# Minibinder variants against a TlpA family protein disulfide reductase

The target was a TlpA family protein disulfide reductase from Bacteroidota.

Target sequence: MMTSFFAHVTALLLVAGTSIYPASSPGSSPGAPAPSRAGQPLAPDFHQADPQGKLVQLSALRGQYVLLDFWASWCPPCRAENPILVQAYHRYQGKKFTILSVSLDHNRAAWLKAVQADGLTWPQVSDLKGWDNAAAARYHIEALPQNYLLDPAGHVVGQNLRGAALEQRLAQLLGN

Starting binder sequence: MTITQEEREAMNSYELIVLWLDSLLELGLITQEQRDEYAEYYEGSENDPEAVEDAFDLVRKVLEENMR

Computed backbone of the complex, before any changes:
């Protein structure tokens, strides 16, 4: 009579599952890693003055990704987001990324105090018209903050990206 | 979180501070316990516009140190 050894088989093991290279991709875009989408809307162009009175044109920033940011010094949710924008700017500067911030302030001194206090070192513009700001009117801005992510050709490739969503989208588009 | 023109005009100083603290909490920049501590600290500031700037300055320094 043959007796089988079944006792040792269960000690093993588990060489379960080969670890693999495919990292899950939490930053997966809706199907495109670059500004290759035909038919994405072109962001309306405009210009406004910086703190020194120099005109800055949105379209002059093409050739890089641009986060177009609408904010104000008197806007508590905007002030809360500013540290995240500072972190993103420092992380991606030199990787074909910049920010253009359009302020809906009326008061120049309050605007510039907040720019300095929050460390907003990228291009800053305003016409000092508050909610009647001409760029805000062109973009139909009715609440703050609002943002638009533009590709190097000036097409809108993201909208109202905040917090972790902004970080994920920038990592996807600009890498790593 | 966002704010409209109508909402901004209707808020007193304390409500603006609380909106700002709640925005920081939503973004994961402060804890619920920190939010509650700061909100308690600024109680009674309903008619103190300088308290709003004081709150921005106080917590911004903490955030800057944490985010480097």
């Amino acid at each position: 009579m043959m007796t089988s050894f079944f006792a040792h088989v269960t000690a093993l093991l588990l060489v379960a599952g080969t670890s693999i290279y495919p990292a899950s991709s939490p930053g997966s875009s809706p199907g495109a890693p670059a500004p290759s989408r035909a038919g994405q809307p072109l962001a309306p162009d405009f210009h406004q003055a910086d703190p020194q009175g120099k005109l800055v044109q949105l379209s002059a920033l093409r050739g890089q990704y641009v986060l177009l940011d609408f904010w104000a010094s008197w806007c508590p949710p905007c002030r809360a987001e500013n540290p995240i924008l500072v972190q993103a700017y420092h992380r991606y500067q030199g990787k074909k990324f910049t920010i253009l911030s359009v302020s809906l302030d009326h008061n120049r001194a309050a605007w510039l105090k907040a720019v300095q206090a929050d460390g907003l070192t990228w291009p800053q513009v305003s016409d000092l018209k508050g909610w009647d700001n001409a760029a805000a009117a062109r973009y139909h801005i009715e609440a703050l903050p609002q943002n638009y992510l533009l590709d190097p050709a000036g097409h809108v490739v993201g909208q109202n990206l905040r917090g972790a969503a902004l970080e994920q989208r920038l990592a996807q588009l600009l890498g790593n | 979180m966002t704010i409209t023109q109508e909402e901004r005009e209707a808020m007193n100083s304390y409500e603006l501070i609380v909106l700002w603290l709640d925005s920081l909490l939503e973004l994961g920049l402060i804890t619920q316990e920190q939010r509650d501590e700061y909100a308690e600290y600024y109680e009674g500031s309903e008619n103190d516009p300088e308290a709003v700037e004081d709150a921005f300055d106080l917590v911004r320094k903490v955030l800057e140190e944490n985010m480097r």

All structures and binding effects described here were predicted by computation, and none was measured in the laboratory.

1. The binder mutations L24A and L63V together outperformed the starting design in silico. In helix 2, L24 had rested against target A80, which the smaller A24 only grazed. In helix 4, V63 settled against target P83, which L63 had hardly reached, and binder L27 gained a contact with target R162. Less bulk may have let the helices sit more comfortably, although this trial could not separate the mutations. Both were kept in the parent, the best design so far and the basis for the next trial.

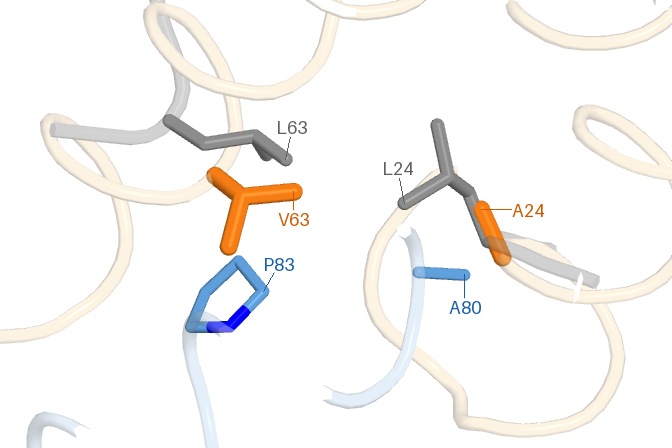
L24A and L63V beside target A80 and P83, with old side chains in gray, new ones in orange and target residues in blue. These views use one predicted model apiece and draw its polar contacts as dashes; the text follows the consensus of the predictions, so the two can differ.

2. R60K left predicted affinity about the same. In helix 4, R60 had formed a salt bridge with target D118, packed against A117 and D118, and hydrogen-bonded to the A117 backbone. Lysine retained only the hydrogen bond, but it also avoided arginine's close approach to the positively charged target R79, which may have offset the losses. The parent kept R60.

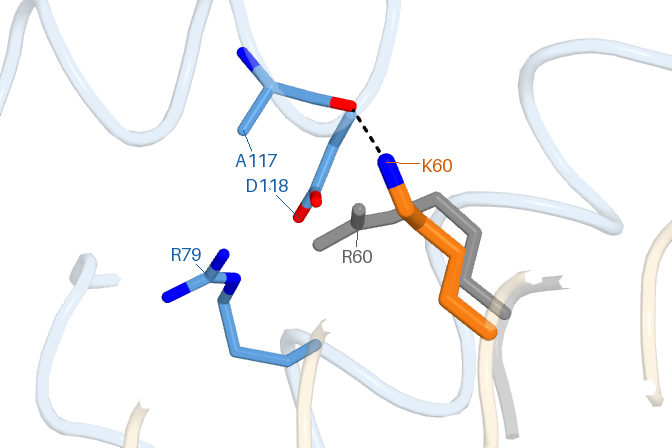
R60K with target R79, A117 and D118.

3. Combining R60K with V63L matched the parent in silico. K60 behaved as before, and L63 touched target P83, as valine had. Binder L27 lost contact with target R162, and binder M67 with target P83 and I84. Since restoring leucine at position 63 had no clear cost, L24A was probably the more useful mutation in trial 1. Neither R60K nor V63L was adopted.

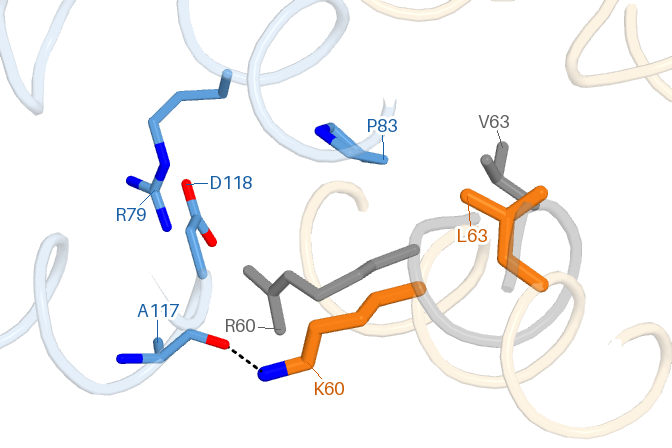
R60K and V63L with target R79, P83, A117 and D118.

4. I3W with R60K was expected to reduce affinity greatly. In the parent's N-terminal loop, I3 lay against target C75 and made a backbone-to-backbone hydrogen bond with target L144. The variant could not be placed reliably on the target, so its contacts were unknown. The earlier tolerance of R60K pointed to the tryptophan as the cause, and the pair was dropped.

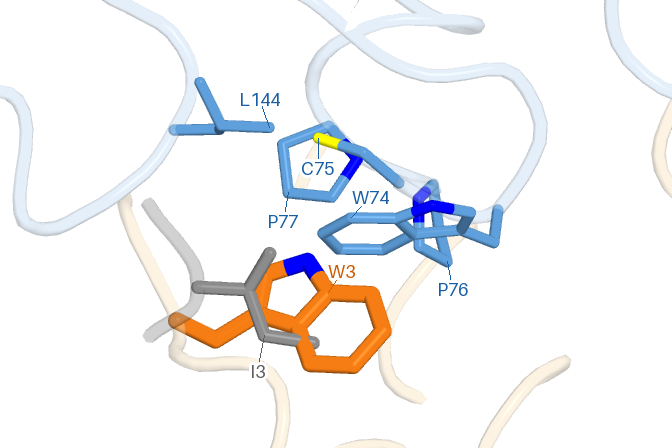
I3W with target W74, C75, P76, P77 and L144.

5. The variant carrying L29Y and R68L underperformed in silico. In a binder loop, Y29 preserved leucine's contact with target I84 and added a hydrogen bond to the backbone of target A80. The terminal position 68 made no lasting contact with either side chain. However, binder L27 lost target R162, and binder R60 lost its hydrogen bond and packing with target A117. Accommodating tyrosine may have shifted the binder at a cost greater than the new bond's worth, though an effect of R68L could not be excluded. The parent was retained.

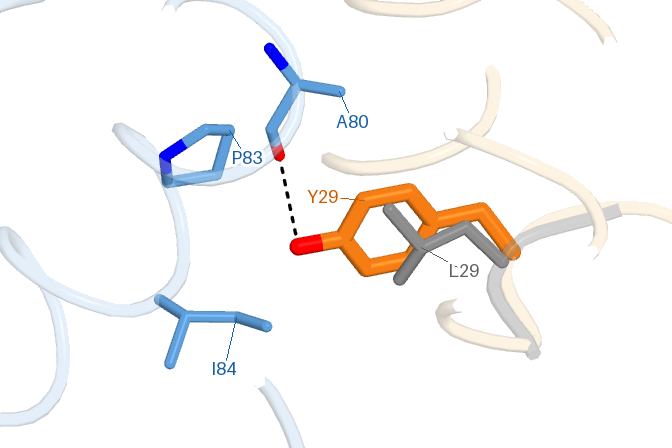
L29Y near target A80, P83 and I84, with the old binder laid onto the new pose.

6. On its own, I3W underperformed the parent by a wide margin in silico. Again no reliable binding arrangement emerged, this time with R60 intact, so the tryptophan alone was enough to cause the loss. Its large ring probably could not fit beside target C75 while the binder backbone stayed paired with target L144. I3 was kept.

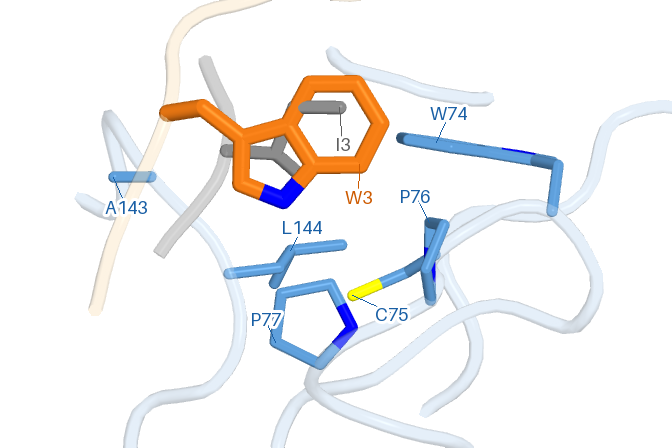
I3W laid onto the earlier design's pose, with target W74, C75, P76, P77, A143 and L144.

7. Together, A24R and E53D were expected to reduce affinity. R24 pressed against target A80, returning bulk to the position trimmed in trial 1. In helix 4, E53 had formed a salt bridge with target R79, whereas the shorter D53 merely brushed target K113. Binder R60 also lost its salt bridge to target D118, and binder M67 its packing with target P83 and I84. Crowding, poorer charge pairing or both could have been responsible, and neither mutation was kept.

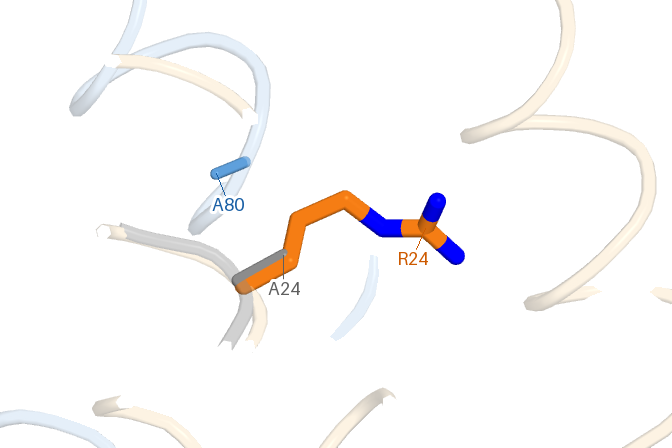
A24R beside target A80.

8. W20L paired with F56W was expected to enhance affinity. In helix 2, L20 covered target P76 and A80 just as tryptophan had. In helix 4, W56 kept phenylalanine's contact with target R79 and reached target W74 in place of P76, while binder L27 lost target R162. The broad indole ring may have been better placed at position 56, alongside the target's arginine and tryptophan, with leucine sufficient at position 20. Neither mutation was tested alone, and both entered the parent.

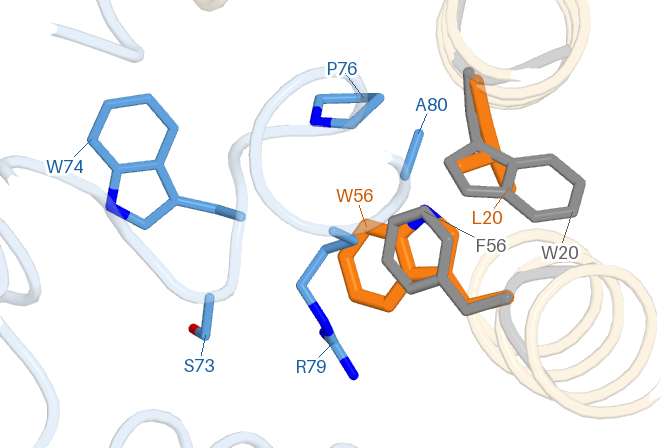
F56W and W20L with target S73, W74, P76, R79 and A80.

9. With L20W and M67K, the binder strongly underperformed in silico. W20 contacted target P76 and A80, like leucine, and also R79. Near the end of helix 4, M67 had lain across target P83, I84 and Q87, but K67 found no stable partner. A charged side chain probably suited this largely nonpolar patch poorly, and tryptophans at both binder positions 20 and 56 may also have crowded each other. The variant was set aside.

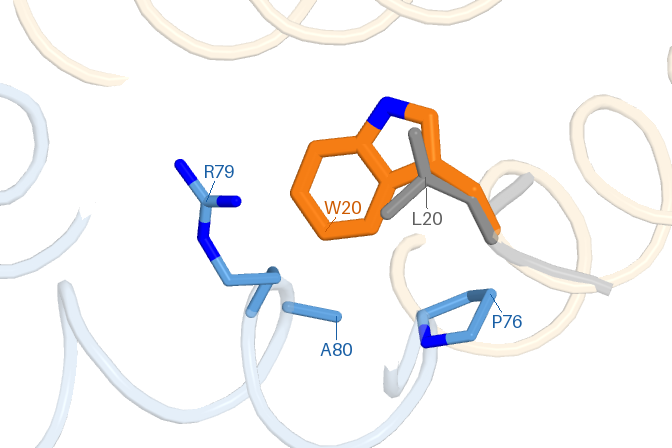
L20W with target P76, R79 and A80.

10. T2N and R8E made little difference to expected affinity. Binder position 2 switched its packing from target L144 to A143, and binder M1 gained a backbone hydrogen bond to target R162. In helix 1, E8 still leaned on target W74 but lacked arginine's hydrogen bond to its backbone. Unless the effects cancelled, neither that bond nor the positive charge mattered much. The parent stayed unchanged.

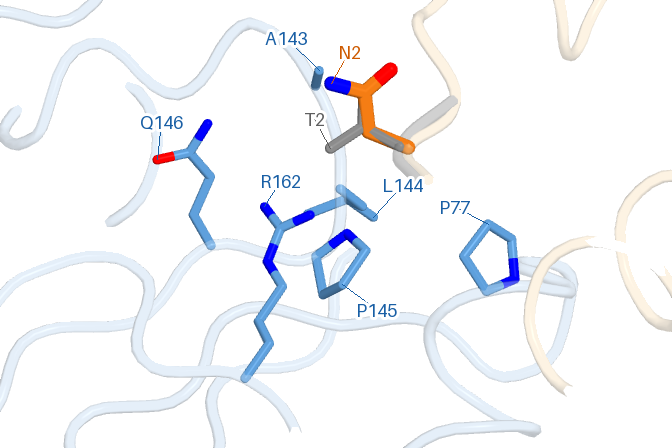
T2N with target P77, A143, L144, P145, Q146 and R162.

11. For I3Y with M67S, a large reduction in affinity was expected. Y3 kept isoleucine's contact with target C75 and the backbone bond to L144, and spread onto W74, P76 and P77. Binder T4 gained target A143, while binder R8 lost its hydrogen bond to target W74. S67 exchanged methionine's packing on target P83, I84 and Q87 for a hydrogen bond to Q87. Both an oversized ring at position 3 and lost nonpolar cover at position 67 fitted the earlier results, so the cause remained unresolved. Neither mutation was carried forward.

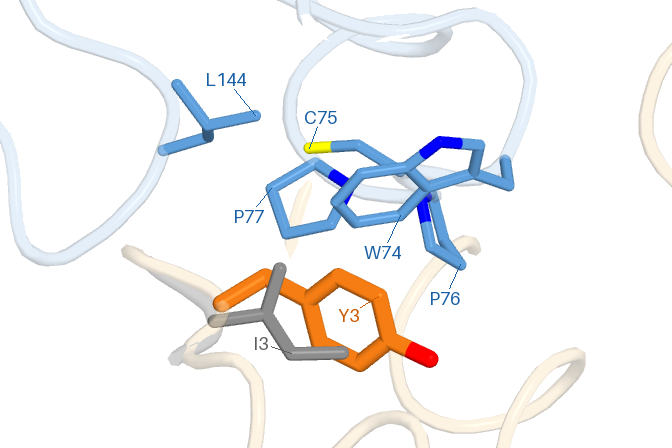
I3Y with target W74, C75, P76, P77 and L144.

12. Y38L outperformed the parent in silico. Neither tyrosine nor leucine at this helix 3 position touched the target consistently, so direct contacts did not explain the result. Elsewhere, binder L20 gained target R79 and binder W56 gained target P76, while binder M67 lost target I84. Leucine may have altered the packing between the binder's helices and thereby adjusted its binding face. This variant became the parent.

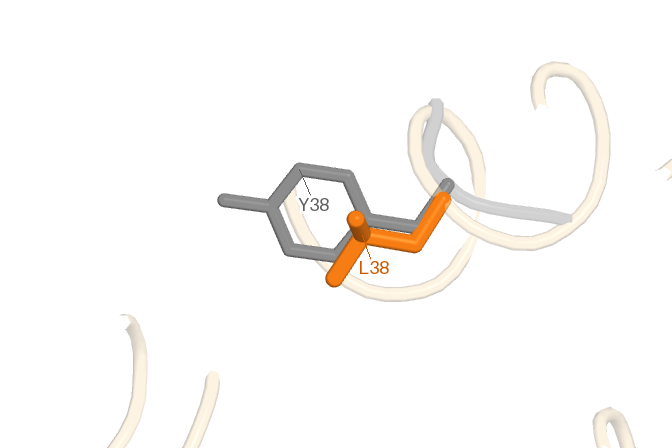
Y38L, with no target residue close enough to be drawn.

13. L20I and R60K together were expected to reduce affinity sharply. L20 had spanned target P76, R79 and A80, but I20 reached only P76. K60 again kept the hydrogen bond to target A117 while giving up arginine's packing and its salt bridge to target D118. Because R60K had been neutral in an earlier parent, L20I was the likelier cause: isoleucine branches closer to the backbone, which changes its fit and suits a helix less well. The parent kept L20 and R60.

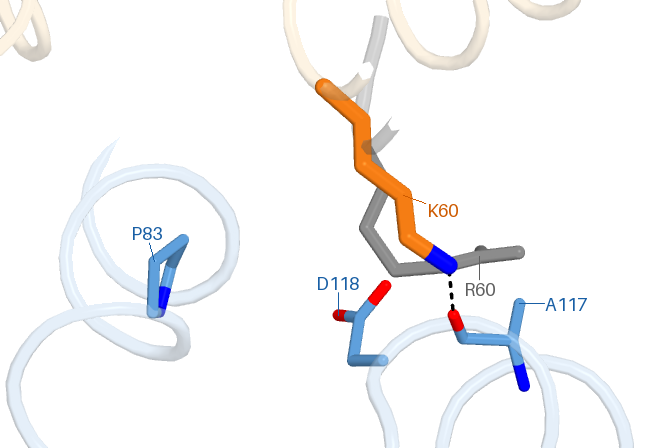
R60K with target P83, A117 and D118.

14. R8H performed about as well as the parent in silico. In this parent, R8 simply lay against target W74 without a hydrogen bond, and histidine did likewise. Together with the glutamate in trial 10, this suggested that quite different side chains could supply the contact. The mutation was not adopted.

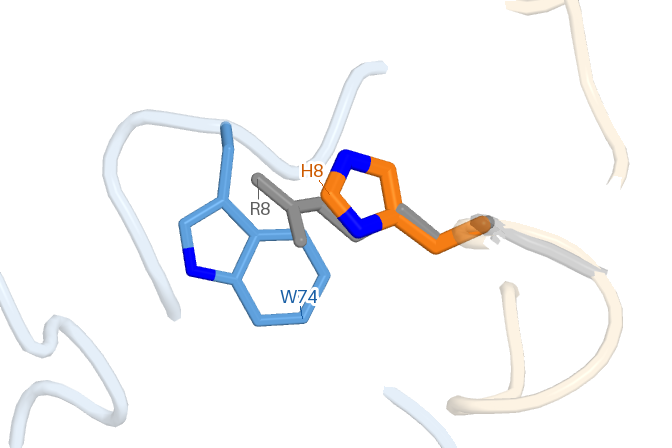
R8H beside target W74.

15. T2Q combined with R8H left expected affinity essentially unchanged. Q2 kept threonine's contact with target L144 and added packing with A143 and a hydrogen bond to the P145 backbone, while binder H8 stayed against target W74. The new bond may have done little more than replace one with water. The parent was retained.

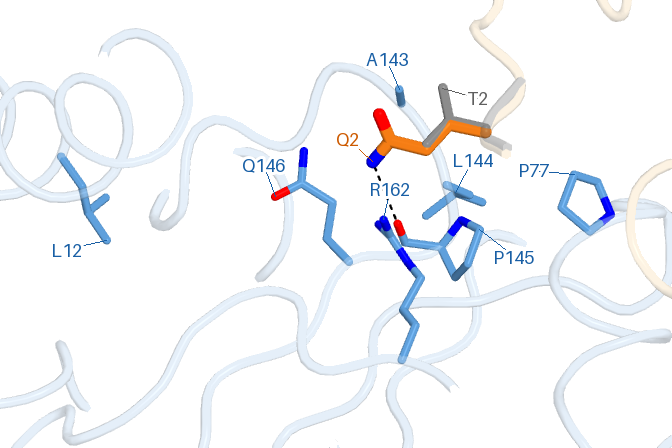
T2Q with target residues including P77, A143, L144 and P145.

The best design came from trial 12. It carried W20L, L24A, Y38L, F56W and L63V, and far outperformed the starting design in silico, with a confidently predicted interface.

Final binder sequence: MTITQEEREAMNSYELIVLLLDSALELGLITQEQRDELAEYYEGSENDPEAVEDAWDLVRKVVEENMR

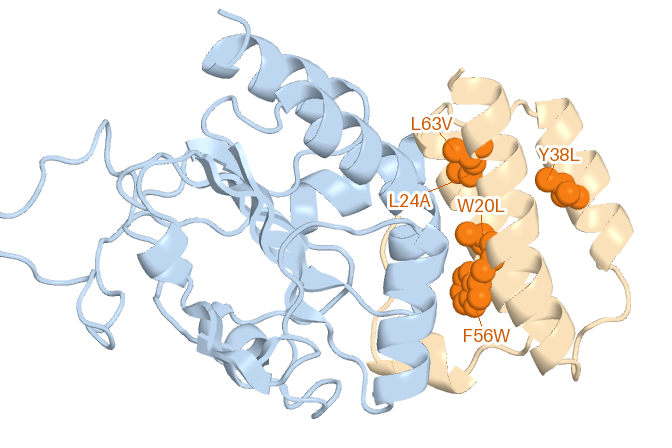
The final complex, with the target in pale blue, the binder in pale orange and side chains that differ from the start as orange spheres.

Overall, the predictions favored a binder that covered target W74 to Q87 with closely fitting nonpolar side chains. Binder position 3 worked best as isoleucine, beside target C75 and P77, with its backbone bonded to target L144. Over target W74, P76, R79 and A80, the preferred binder combination was leucine at 20, a small alanine at 24 and tryptophan at 56. Binder L27, L29, V63 and M67 extended this cover along the target helix, and leucine was favored at 38, away from the interface. Binder E53 and R60 paired with target K113 and D118, although the R60 salt bridge had been dispensable in an early parent. Binder positions 2, 8 and 63 tolerated the alternatives tried.

The clearest thing to avoid was tryptophan at binder position 3. Paired mutations also argued, less directly, against tyrosine at 3 or 29, isoleucine at 20, tryptophan at both 20 and 56, bulk at 24, a shorter acid at 53, and lysine or serine at 67. Fit appeared to matter more to predicted affinity than added contacts or hydrogen bonds.